Antibody Fv variants against a DUF2808 domain-containing protein

The target is a DUF2808 domain-containing protein from Acaryochloris: MTTEVKSGVAMAVKARIFGSLVASLAAFVPSATQAVQLADGTVHFVGVPRLLQARTTNKDAGDFGATYYFTLSVPDDAGEPLQRVMFEQREGLNRVKFLPQRTRAFADQRRRQPVIPSDVQIDEQGRVSVWFDPPIAPGETLVVGLRPRRNPYTDGVYLFGVTAFPAGEKSQGQFLGFGRLHFYDNFRFHSAW

Starting Fv, numbered sequentially along each chain: VH: QVQLQQSGTELMRPGASVKISCKAFGYDVNYSAMNWMKQRPGQGLDWIGYIDPQVDTITNNRKFKGKATLTVDRSSSTAYMELSSLTSEDSAVYYCARQHPTRLILDYWGQGTLVTVSA VL: DIVLTQSPTYLAVSLGQRATISCRASESVDLLGISRLHWYQQKPGQPPKLLIYRASNLESGIPARFSGSGSRTDFTLTINPVETDDVATYYCQQSLNLKSTFGSGTKLEIK

All structures and binding outcomes here are predictions from modeled complexes, not measurements.

The first mutant carried L:L98Y (H: and L: mark the binder's heavy and light chains; target residues have no prefix). The CDR-L3 leucine lay against Q121, with a backbone hydrogen bond to it. Predicted binding rose, and this became the working design. Tyrosine contacted Q121, I122 and D123, so its ring probably helped by covering more surface.

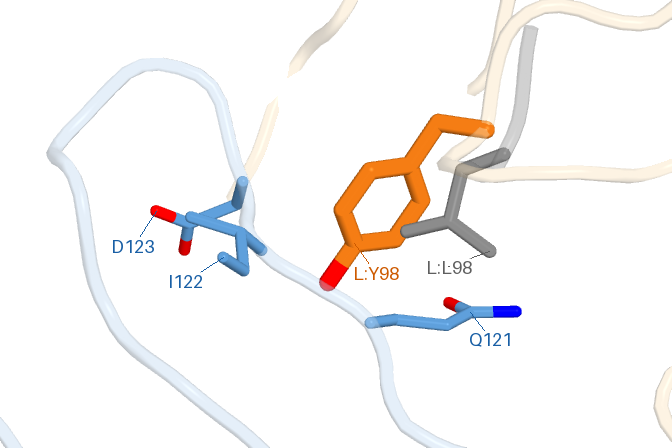
L:L98Y beside Q121, I122 and D123, with the old side chain gray, the new one orange and target residues blue. In every panel, a dashed line is a polar contact in that particular model; the description keeps to bonds found in a majority of the models.

H:T57I replaced a CDR-H2 threonine that hydrogen-bonded to D123 and R127. The predicted effect was much weaker binding, and it was set aside. Isoleucine still touched both residues but lacked a hydroxyl, presumably leaving their charged groups less well satisfied.

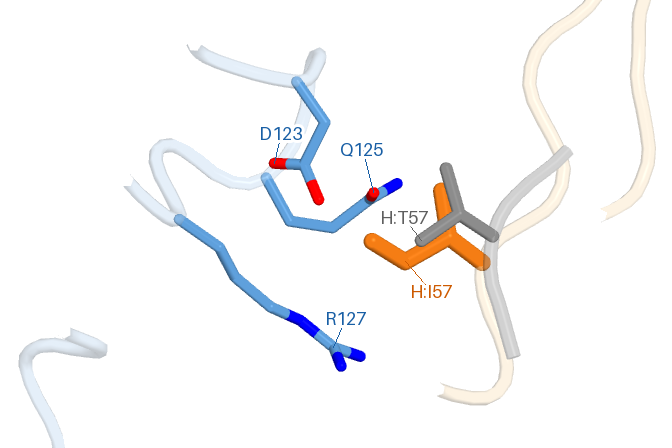
H:T57I with D123, Q125 and R127.

H:T102P changed a CDR-H3 residue resting against Q83. Computationally, it bound comparably to the working design and was not kept. Proline only grazed Q83 and W131, suggesting that the threonine's contact contributed little.

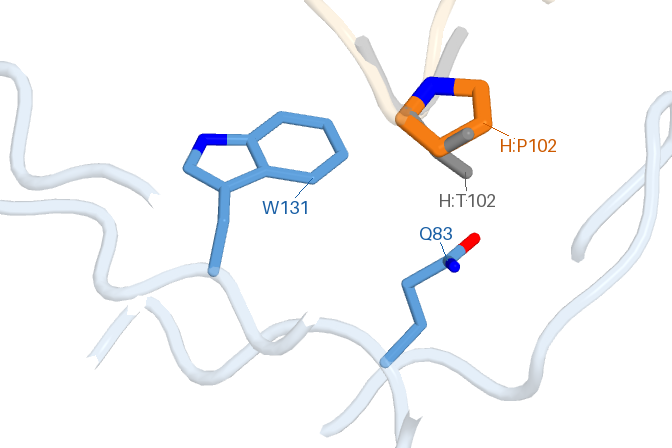
H:T102P with Q83 and W131.

H:D52E/H:T57I paired the same threonine replacement with a change to a CDR-H2 aspartate that had no steady target contact. This mutant was predicted to bind better, and it became the working design. H:E52 formed a salt bridge with R84, H:Q54 gained hydrogen bonds to Q172 and the G173 backbone, and L:Y98 gained one to S129, while H:I57 made only glancing contacts. Since isoleucine alone had fared badly, the rescue pointed to glutamate, whose extra methylene probably brought its charge within reach of R84.

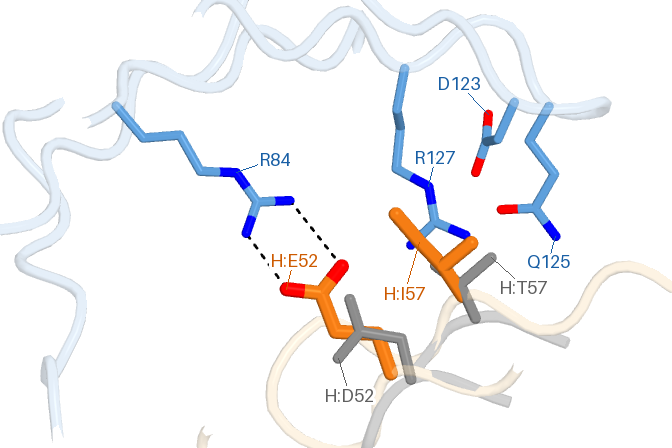
H:D52E/H:T57I with R84, D123, Q125 and R127.

In H:P101H/L:R36Y, the CDR-H3 proline had brushed Q83, W131 and G168, while the CDR-L1 arginine had a salt bridge with D119 and a hydrogen bond to the S118 backbone. Binding dropped in the model, and the pair was discarded. Histidine contacted G168 and E169, and tyrosine hydrogen-bonded to D119. Losing the arginine's interactions was a plausible cause, although L:R54 took up a salt bridge with D119 and neither replacement was tested alone.

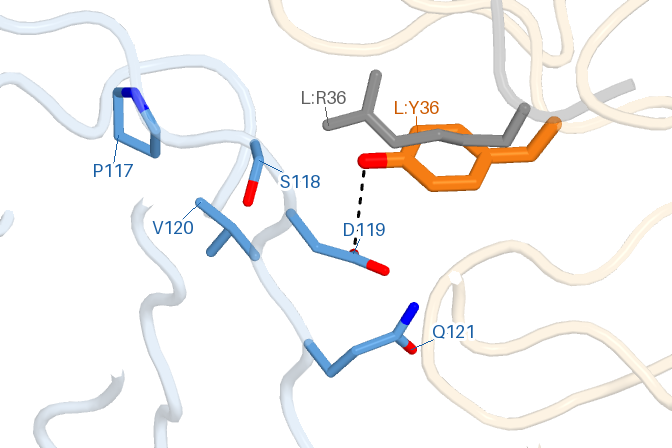
L:R36Y with target residues P117 through Q121.

L:L31R altered a CDR-L1 leucine lying against P100, Q101 and V120. The predicted effect was neither stronger nor weaker binding, so leucine stayed. Arginine retained contact with P100 and V120 and hydrogen-bonded to the V120 backbone, its long aliphatic stem perhaps standing in for leucine.

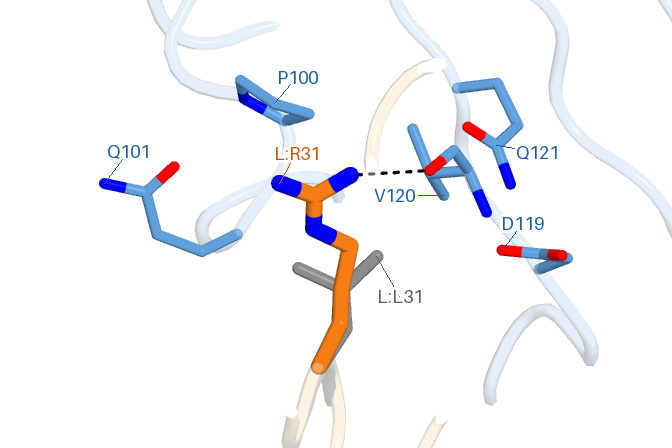
L:L31R with P100, Q101, D119, V120 and Q121.

L:Y98W replaced the tyrosine that now touched Q121, I122, D123 and W131 and hydrogen-bonded to S129. Computationally, it compared unfavorably with the working design and was dropped. Tryptophan touched the same surface, but the S129 bond disappeared, as did one from L:N97 to the I122 backbone. The S129 bond had also vanished with L:L31R at no apparent cost, so a poorer fit of the larger ring may have mattered too.

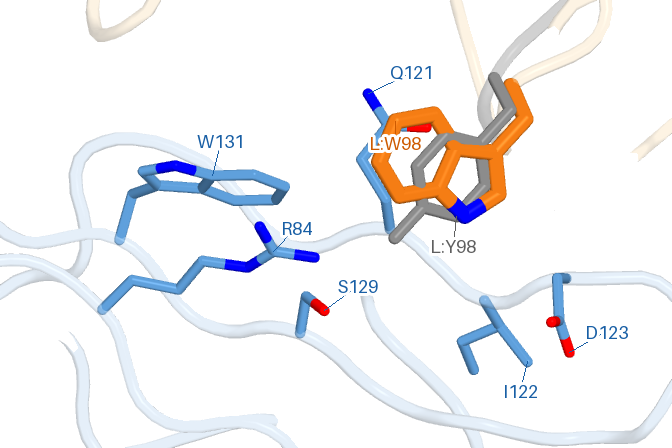
L:Y98W with R84, Q121, I122, D123, S129 and W131.

H:T59V/L:I34V changed a CDR-H2 threonine that skimmed E124 and a CDR-L1 isoleucine that touched S118. The mutant was predicted to bind about the same as the working design and was not adopted. H:V59 only brushed D123, and L:V34 had no steady contact, suggesting that both positions were peripheral.

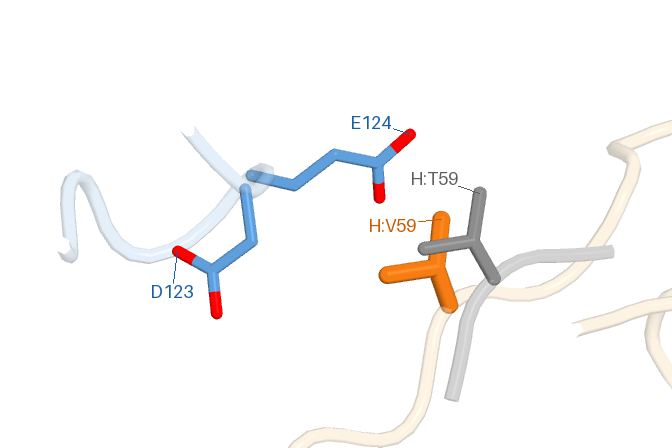
H:T59V with D123 and E124.

H:E52N put a shorter, neutral amide in place of the glutamate paired with R84. Modeled binding fell sharply, and glutamate stayed. Asparagine made no steady contact, and H:Q54 gave up its bonds to Q172 and G173 for one to R84. Together with the original aspartate, this suggested that the position needed both length and negative charge, perhaps partly to free H:Q54 for the neighboring target loop.

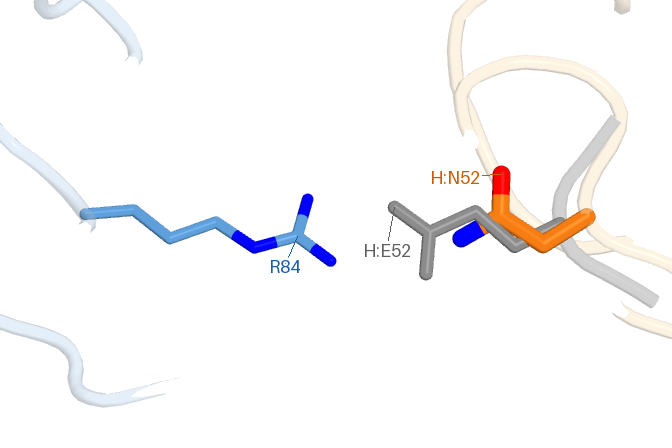
H:E52N with R84.

H:D28H/H:L104F replaced a CDR-H1 aspartate touching K170 and a CDR-H3 leucine lying against D119 and W131. The expected effect on binding was negligible, and neither was kept. Histidine only grazed K170, while phenylalanine preserved the leucine's contacts and added Q121. The extra bulk seemed to buy little, unless the two changes offset each other.

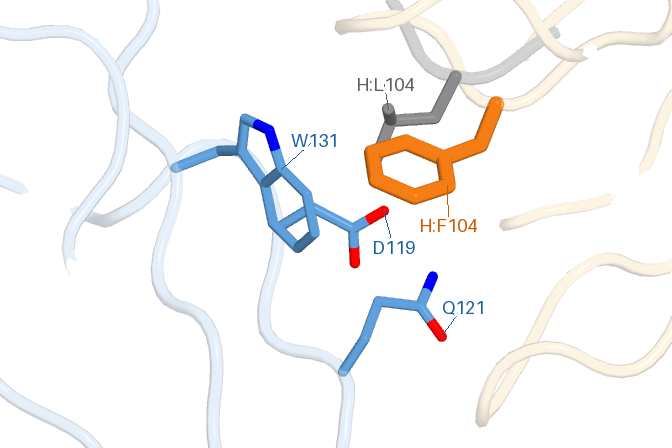
H:L104F with D119, Q121 and W131.

In H:Y27H/L:L32Q, the CDR-H1 tyrosine had skimmed E169, and the CDR-L1 leucine had rested against Q101 and P117. Computed binding was comparable to that of the working design, which was retained. Histidine had no steady contact, glutamine hydrogen-bonded to the backbone of P100, Q101 and T103, and H:T102 gained a hydrogen bond to Q83 and contact with D133. New hydrogen bonds may merely replace those made with water, which could explain the lack of gain.

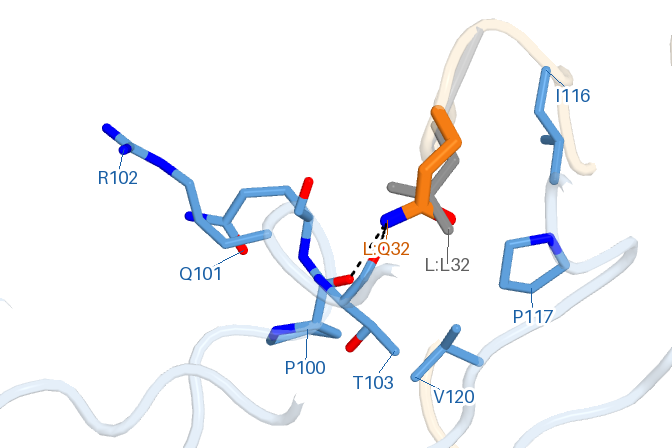
L:L32Q with P100 through T103, I116, P117 and V120.

H:R103K/H:L104G changed adjacent CDR-H3 residues, an arginine that brushed D133 and the leucine against D119 and W131. This mutant was expected to bind about as well as the working design and was left behind. Neither new residue made steady contact. With both glycine and phenylalanine tolerated in their respective pairs, H:L104 seemed to bear little of the load.

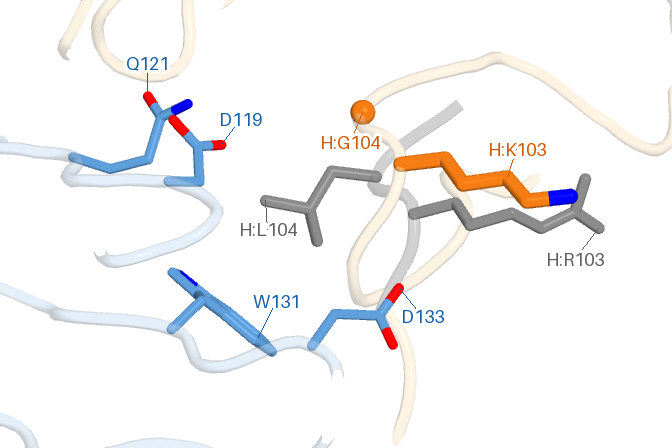
H:R103K/H:L104G with D119, Q121, W131 and D133.

H:Y27I returned to the tyrosine that skimmed E169. Binding rose in the model, and this became the working design. Isoleucine also only skimmed E169, so its own contacts did not explain the gain. Next door, H:D28 formed a salt bridge with K170, and H:T102 engaged Q83 and D133. Those H:T102 contacts had appeared without benefit in H:Y27H/L:L32Q, making a subtle repositioning of H:D28 the likelier explanation.

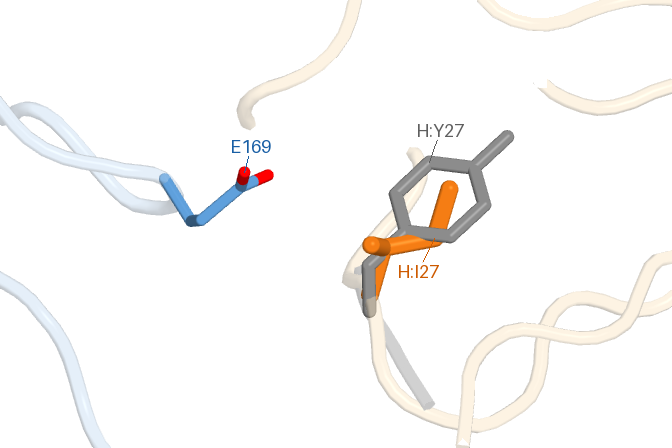
H:Y27I with E169.

H:H100D replaced a CDR-H3 histidine with no steady target contact. The predicted effect was little or no change in binding, and it was not carried forward. Aspartate made no steady contact either, so its charge presumably had no target partner.

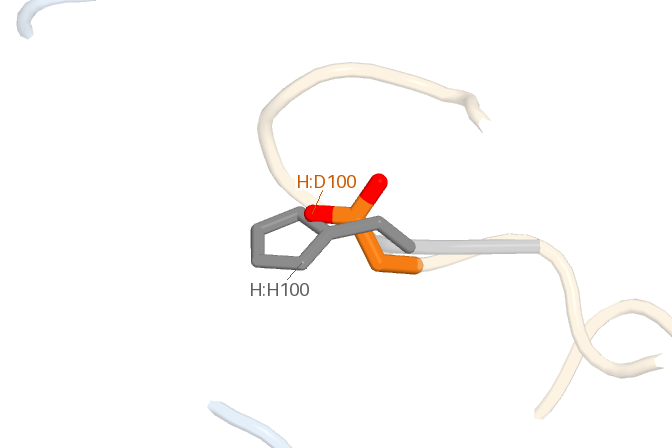
H:H100D, with no target residue close enough to be drawn.

The best design overall carried H:Y27I/H:D52E/H:T57I/L:L98Y. It had a confidently modeled interface and was predicted to bind far better than the starting Fv.

Final sequence: VH: QVQLQQSGTELMRPGASVKISCKAFGIDVNYSAMNWMKQRPGQGLDWIGYIEPQVDIITNNRKFKGKATLTVDRSSSTAYMELSSLTSEDSAVYYCARQHPTRLILDYWGQGTLVTVSA VL: DIVLTQSPTYLAVSLGQRATISCRASESVDLLGISRLHWYQQKPGQPPKLLIYRASNLESGIPARFSGSGSRTDFTLTINPVETDDVATYYCQQSLNYKSTFGSGTKLEIK

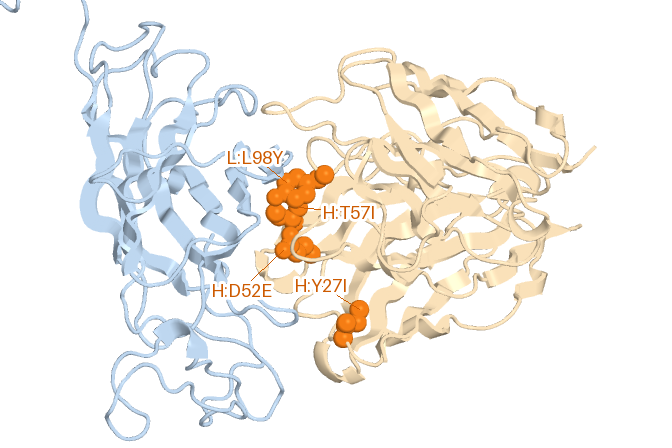
The whole final complex, with the target pale blue, the binder pale orange and side chains that differ from the start as orange spheres.

Against this target, the predictions favor an acidic side chain long enough to reach R84, as in H:E52, and tyrosine at L:98 covering Q121 through D123 and W131. They also favor isoleucine at H:27, possibly because it helps H:D28 pair with K170. Keeping L:R36 against D119 looks prudent, though that evidence came from a paired change. H:Y31 and H:Q54 engaged the loop around Q172, and H:V55 supplied nonpolar contact with M86 and F165, but none of these was varied.

The predictions disfavor asparagine or aspartate at H:52, tryptophan at L:98, and isoleucine at H:57 unless H:E52 accompanies it. The replacements tried at L:31, L:32, L:34, H:59, H:100 and H:102 through H:104 made little predicted difference, even when they added contacts. What the models rewarded most clearly was a well-placed charge and a ring of suitable size.